Fitting a minibinder to a DUF1643 domain-containing protein

A protein surface that mixes aliphatic side chains with hydroxyls and carboxylates poses two chemical problems at once. A binder must cover the nonpolar atoms closely enough to displace water, while leaving each polar group either solvated or paired. The target here, a DUF1643 domain-containing protein from Microbacteriaceae, presents such a surface on its helices and adjoining loops, and a 63-residue minibinder meets it with a set of β-strands.

Target sequence: MTTESIYANTLDNSARFLLGTEGENPLIVVGVNPSTAAPGDLDLTVTKVTEFARRNNFDSWVMLNLYPQRSTDPTDMHDVLDPALQAENERHIAAFINGRPLTILAAWGELMDSRPYLPTLLAGILTLPELSNCTWMSIDELTATGHPRHPSRAGYDWPLRPFDVVPYLAIVTARAEAKAKRRSGRAATLPRT

Starting binder sequence: MVETYEVDGILLFVLPSGKFMIVRREPGSMAVATGKGVKVYEYSSDEDFERQVEELLEELERE

In silico complex, binder last:
């Protein structure tokens, strides 16, 4: 039985960079952003991740996020990317992985589409040299809209499959760019009040 | 043709073949991610940066 012994956050706990258990071969899990749950709280996601790790022969797990802002409701995520939070998140991710050949589970689900800056955050993570030896996986088939599944939306016995993260990044980046053009065009044609 | 996407100093190049290159620019250096991993290069000027990116794209196309 593993216990949560890894937690990295800001002083005011408004952001969380790492949550997990100690081990030599952790399953790395990447979500969109951390919930407001504290260490030791029962959490369906933590329960699912713990069992996925065990069933797939990982001795531990560490949850990372594309964006480190703690929030229960995705609508409360910052509208605009905070570059200081991005940089700090990347420092924690790089330092923890540290060039090890770990398995990374893409777990953000359809929430990738919830902010236009999320594809940019994924791109930044993919440029970290410390991740060069990692293998990207997802749970089972991608969703109907082409996203990797969140563990809370999957059965414990569903397989982990290789995830082509860069073709995925190209698709979601193009999608976010198209949405920005539509929003910009609407703003340009509407009167300001 | 090569599709290019750019946000906040990160460039994503997607080739017709499906090969890719992500370039993250920092002052004096860049991290370049491809299917072969991530390598860090140094550059001396905007012109040198652009030249090296073009050379890396050409090399990627030949692979």
């Amino acid at each position: 039985m593993t216990t949560e012994s890894i937690y990295a956050n800001t002083l005011d706990n408004s952001a969380r960079f790492l949550l997990g258990t100690e081990g030599e071969n952790p399953l790395i899990v990447v979500g969109v952003n951390p919930s407001t749950a504290a260490p030791g709280d029962l959490d369906l996601t933590v329960t699912k991740v713990t069992e996925f790790a065990r069933r797939n022969n990982f001795d531990s797990w560490v949850m990372l996020n594309l964006y480190p802002q703690r929030s229960t409701d995705p609508t409360d995520m910052h509208d605009v990317l905070d570059p200081a939070l991005q940089a700090e998140n990347e420092r924690h991710i790089a330092a923890f992985i540290n060039g090890r050949p770990l398995t990374i589970l893409a777990a953000w689900g359809e929430l990738m589409d919830s902010r236009p800056y999320l594809p940019t955050l994924l791109a930044g993570i993919l440029t970290l040299p410390e991740l060069s030896n990692c293998t990207w996986m997802s749970i089972d088939e991608l969703t109907a809209t082409g996203h990797p599944r969140h563990p809370s939306r999957a059965g414990y016995d569903w397989p982990l499959r290789p995830f082509d993260v860069v073709p995925y990044l190209a698709i979601v980046t193009a999608r976010a760019e198209a949405k920005a053009k539509r929003r910009s065009g609407r703003a340009a044609t509407l009167p300001r009040t | 043709m090569v599709e290019t996407y750019e946000v906040d100093g990160i460039l994503l190049f997607v080739l017709p073949s499906g090969k890719f290159m992500i370039v993250r620019r920092e002052p004096g250096s860049m991290a370049v991610a491809t299917g072969k991993g991530v390598k860090v290069y140094e550059y001396s000027s905007d012109e040198d940066f652009e030249r090296q990116v073009e050379e890396l794209l050409e090399e990627l196309e030949r692979e």

All structures and changes in binding described here are computed predictions, not laboratory measurements. Each variant is made from, and compared with, the best design so far, called the incumbent.

Variant 1. The substitution V7L greatly improves predicted binding. Valine at this position on the binder's first strand touches only target T120, whereas leucine also reaches P119 and T173. Its extra carbon probably helps it span the space between two helical segments of the target. V7L is carried forward.

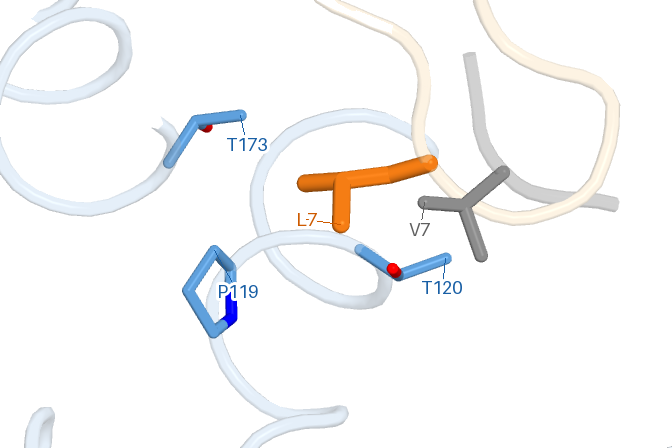
V7L, with the old side chain in gray, the new one in orange and target residues P119, T120 and T173 in blue. Each close-up shows one of several predicted models, with close polar atoms joined by dashes; the description keeps to bonds found in a majority of the models.

Variant 2. With I22F, on the third strand, predicted binding is much weaker. Isoleucine rests against target L126 and T127, but the phenylalanine variant cannot be placed reliably on the target. A rigid aromatic ring may be too bulky for this spot, although there are no dependable new contacts to confirm it. I22 stays.

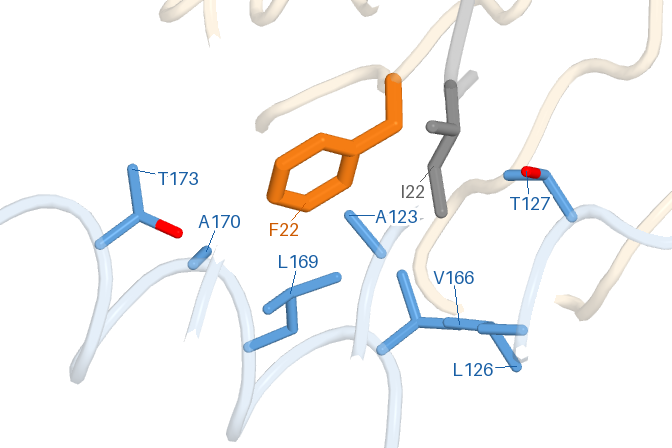
I22F amid target residues including L126, T127, V166 and L169.

Variant 3. Combining L12A and F20L sharply reduces predicted binding. In the incumbent, L12 on the second strand covers target L169 and A170, and F20 on the third meets V166. The variant has no reliable bound arrangement. Loss of the nonpolar bulk of L12 is a plausible cause, but the two effects cannot be separated, and neither substitution is kept.

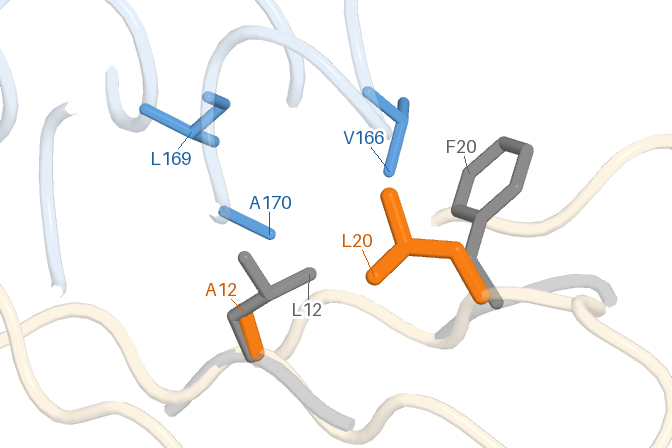
L12A and F20L laid onto the earlier design's pose, with target V166, L169 and A170.

Variant 4. Y5H and G35S together give stronger predicted binding. On the first strand, histidine preserves tyrosine's contacts with target T173, A174 and E177 and adds a hydrogen bond to E177, a natural partner for an imidazole NH. Binder position 35, in a loop, makes no consistent contact as either glycine or serine. The new bond may explain the gain, but the credit belongs to the pair, and both enter the incumbent.

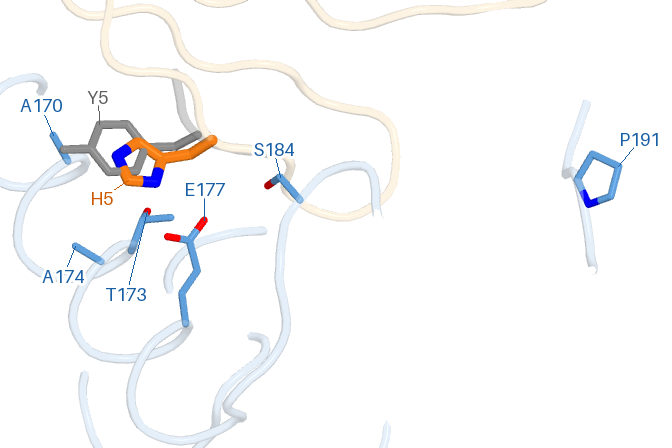
Y5H with nearby target residues, including T173, A174 and E177.

Variant 5. Predicted binding is reduced by I22V. The incumbent's isoleucine touches target L126, T127 and V166, while valine, one carbon smaller, reaches only T127. Other contacts rearrange, with both gains and losses. Taken with I22F, this suggests a space that valine underfills and phenylalanine overfills, and isoleucine is retained.

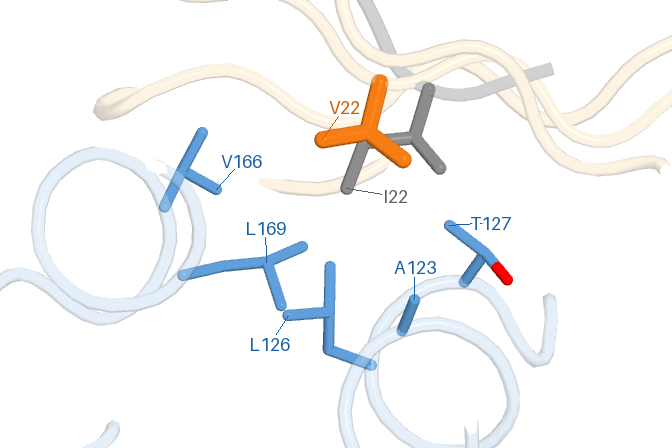
I22V beside target A123, L126, T127, V166 and L169.

Variant 6. E3F, early in the first strand, makes predicted binding much weaker. Glutamate only grazes target A170, and phenylalanine finds no lasting partner, so the contacts do not explain a loss this large. Replacing a well-solvated charge with an uncovered nonpolar ring is one possible cost. The incumbent stands.

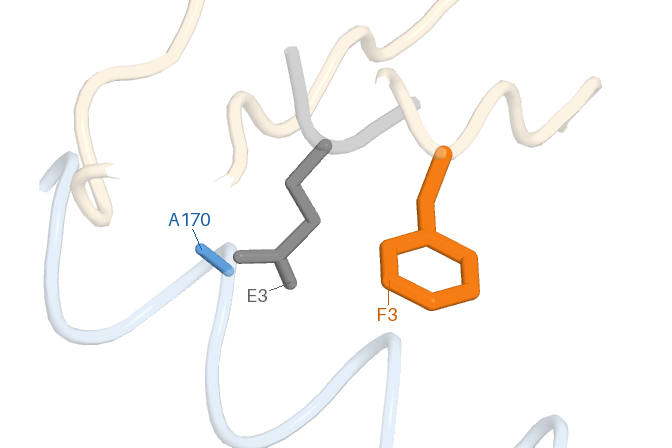
E3F and target A170.

Variant 7. On the fifth strand, V38I greatly reduces predicted binding. Both side chains lie against target T127, L128 and P129, but the backbone hydrogen bond from this position to target S132 disappears. The added carbon gains no new partner and may push the strand out of its preferred position. V38 stays.

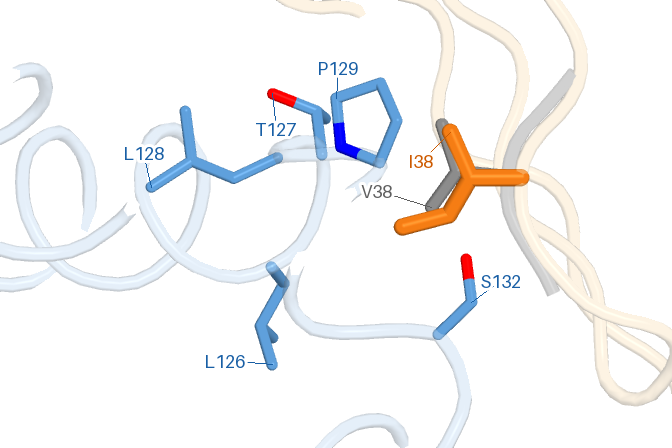
V38I with target L126, T127, L128, P129 and S132.

Variant 8. Predicted binding is much weaker with R24K, on the third strand. Arginine forms a salt bridge with target E90 and hydrogen bonds to T127 and the backbone of G124. Lysine keeps the salt bridge and the packing against T127 but loses both hydrogen bonds, and contacts shift elsewhere. A positive charge alone is apparently no substitute for the broad, multidentate guanidinium group. R24 is retained.

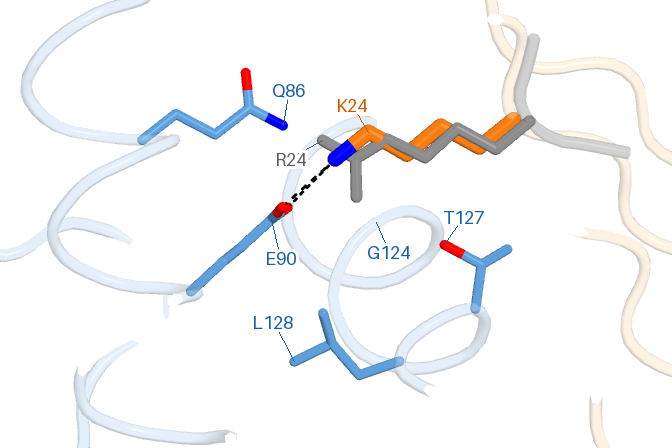
R24K among target Q86, E90, G124, T127 and L128.

Variant 9. F20A makes predicted binding much stronger. Alanine still touches target V166, as the ring did, and three other binder residues gain contacts: L12 with target T173, V14 with A170 and I22 with L169. Some interactions lapse, including the hydrogen bond from binder R24 to target T127. Removing the ring probably lets the strands settle closer to the target helix. The result also casts suspicion on L12A in variant 3, although F20L was not tested alone. This variant becomes the incumbent.

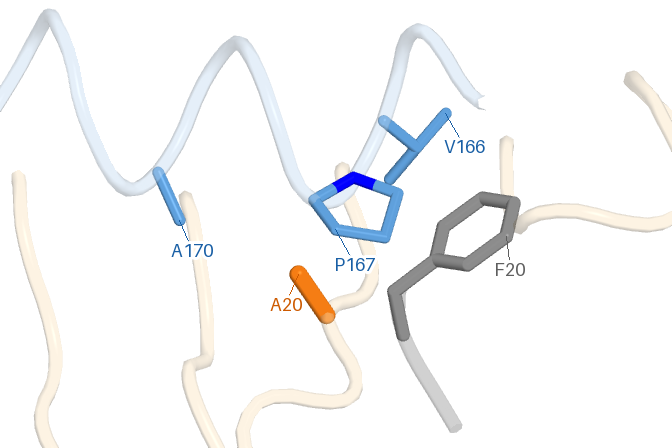
F20A next to target V166, P167 and A170.

Variant 10. The pair G18V and A33M greatly reduces predicted binding. On the third strand, G18 lightly brushes target P167, while valine makes no persistent contact. On the fourth, methionine turns alanine's marginal contacts with target L126 and V166 into firm ones. The binder shifts, however, and despite some gains elsewhere, its L7, I10 and L12 lose contact with target T120, A123 and A170, respectively. Added bulk at either position could cause this displacement, and neither substitution is kept.

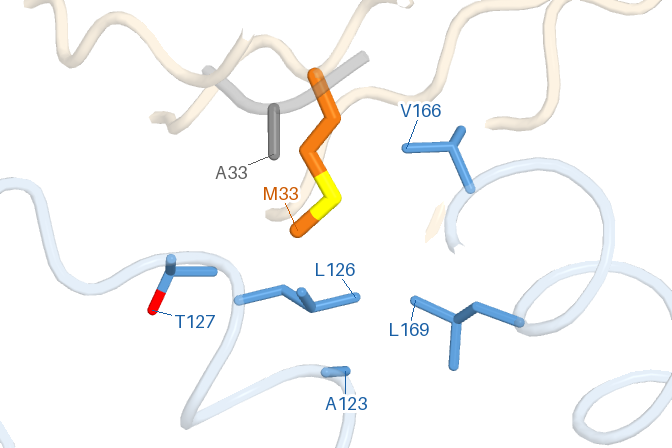
A33M with target A123, L126, T127, V166 and L169.

Variant 11. D8L leaves predicted binding essentially unchanged. Aspartate in this binder loop sits against target T120, whereas leucine only skims L81, Q86 and T120. It probably buries too little surface for its hydrophobicity to help. The incumbent keeps D8.

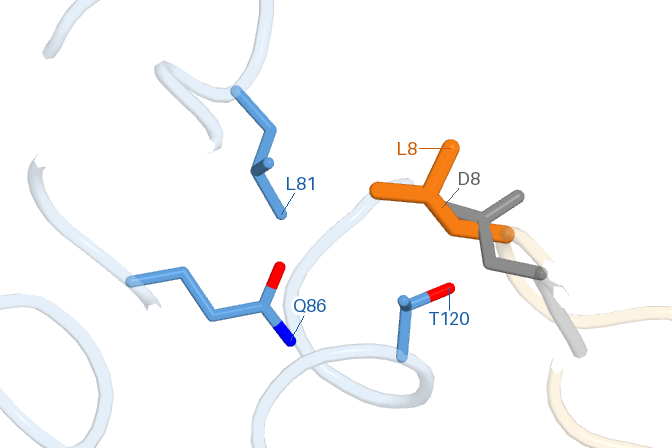
D8L near target L81, Q86 and T120.

Variant 12. With R24N, predicted binding is about the same. Asparagine gives up the salt bridge to target E90 and the bond to the G124 backbone, but stays against T127 and forms a hydrogen bond with it. Binder L7 also gains contact with target L169. These gains may offset the losses, and the salt bridge appears dispensable. R24 remains in the incumbent.

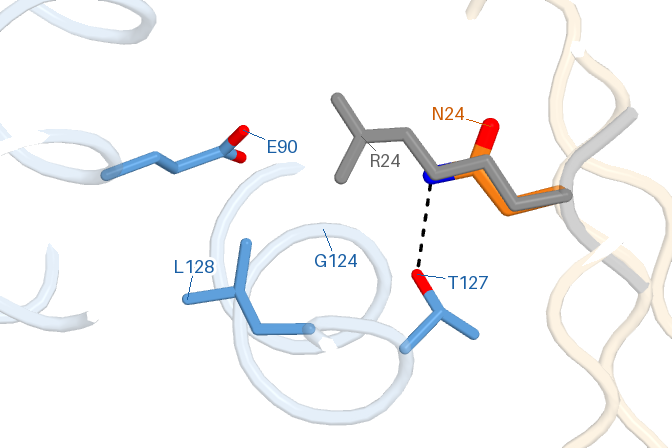
R24N with target E90, G124, T127 and L128.

Variant 13. A33M combined with T34V gives weaker predicted binding. Methionine again engages target L126 and V166, while loop position 34 remains at the fringe of V166. The neighboring binder residue S35 loses a hydrogen bond to target D164 that it makes in the incumbent, which may contribute to the decline. Both variants containing M33 fare poorly, but neither isolates it. The pair is discarded.

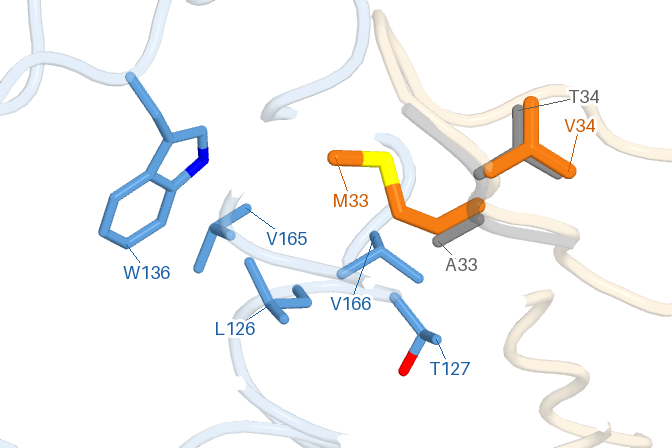
A33M and T34V with target L126, T127, W136, V165 and V166.

Variant 14. Predicted binding is effectively unchanged by D8R. Arginine maintains aspartate's contact with target T120 and extends to L81. Acidic, nonpolar and basic residues perform alike here, which suggests a peripheral position that contributes little. D8 stays.

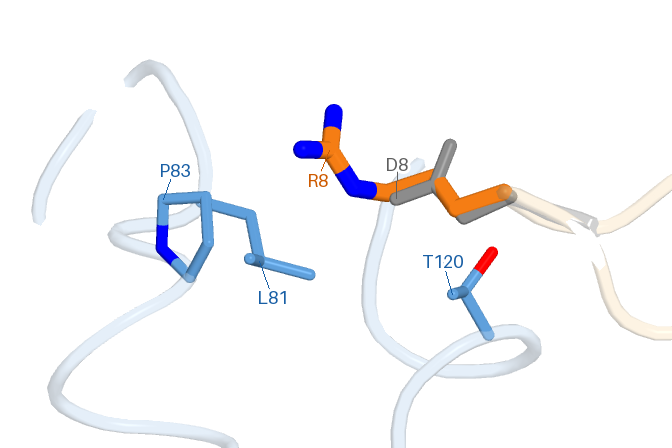
D8R beside target L81, P83 and T120.

Variant 15. R24T reduces predicted binding. Like asparagine, threonine loses the interactions with target E90 and G124 while touching and hydrogen bonding to T127. These contacts do not explain why the two differ, though threonine's shorter reach or β-branching may fit less well. The incumbent is retained.

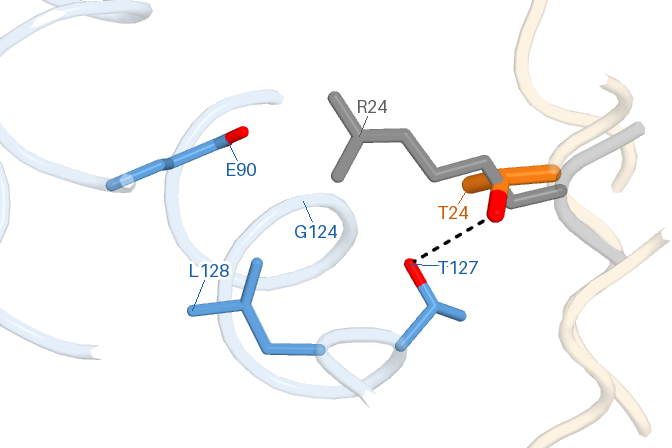
R24T with target E90, G124, T127 and L128.

The best design overall is variant 9, which carries Y5H, V7L, F20A and G35S. Its predicted binding is much stronger than that of the starting design, and its interface is modelled with confidence.

Final binder sequence: MVETHELDGILLFVLPSGKAMIVRREPGSMAVATSKGVKVYEYSSDEDFERQVEELLEELERE

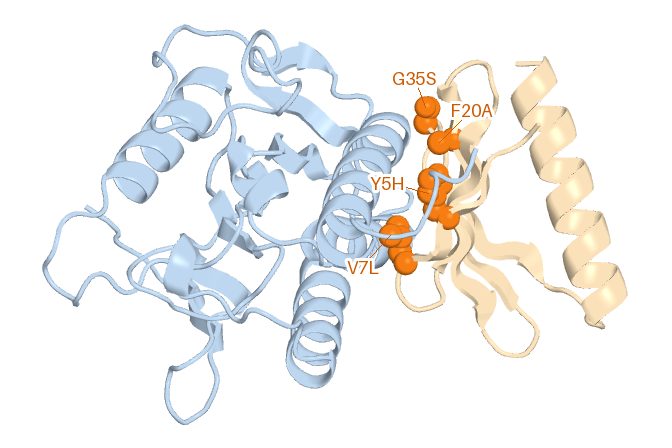
The final complex, with the target in pale blue, the binder in pale orange and side chains that differ from the start as orange spheres.

For this target, the predictions favor a binder face of closely sized aliphatic side chains. Binder L7 and I10 cover target T120 and A123, while L12 and V14 meet the helix around A170. Binder I22 fits among target L126, T127, V166 and L169, and V38 lies along the loop around P129. Alanine is preferred to phenylalanine at binder position 20, apparently because it lets its neighbors engage.

Around this core, the predictions favor hydrogen-bonding groups: arginine or asparagine at binder position 24 near target T127 and, tested only as a pair, H5 and S35 facing target E177 and D164. Binder position 8 tolerates varied chemistry. The predictions disfavor phenylalanine at position 3, phenylalanine or valine at 22, lysine or threonine at 24, isoleucine at 38, and the tested pairs that shorten L12 or enlarge A33.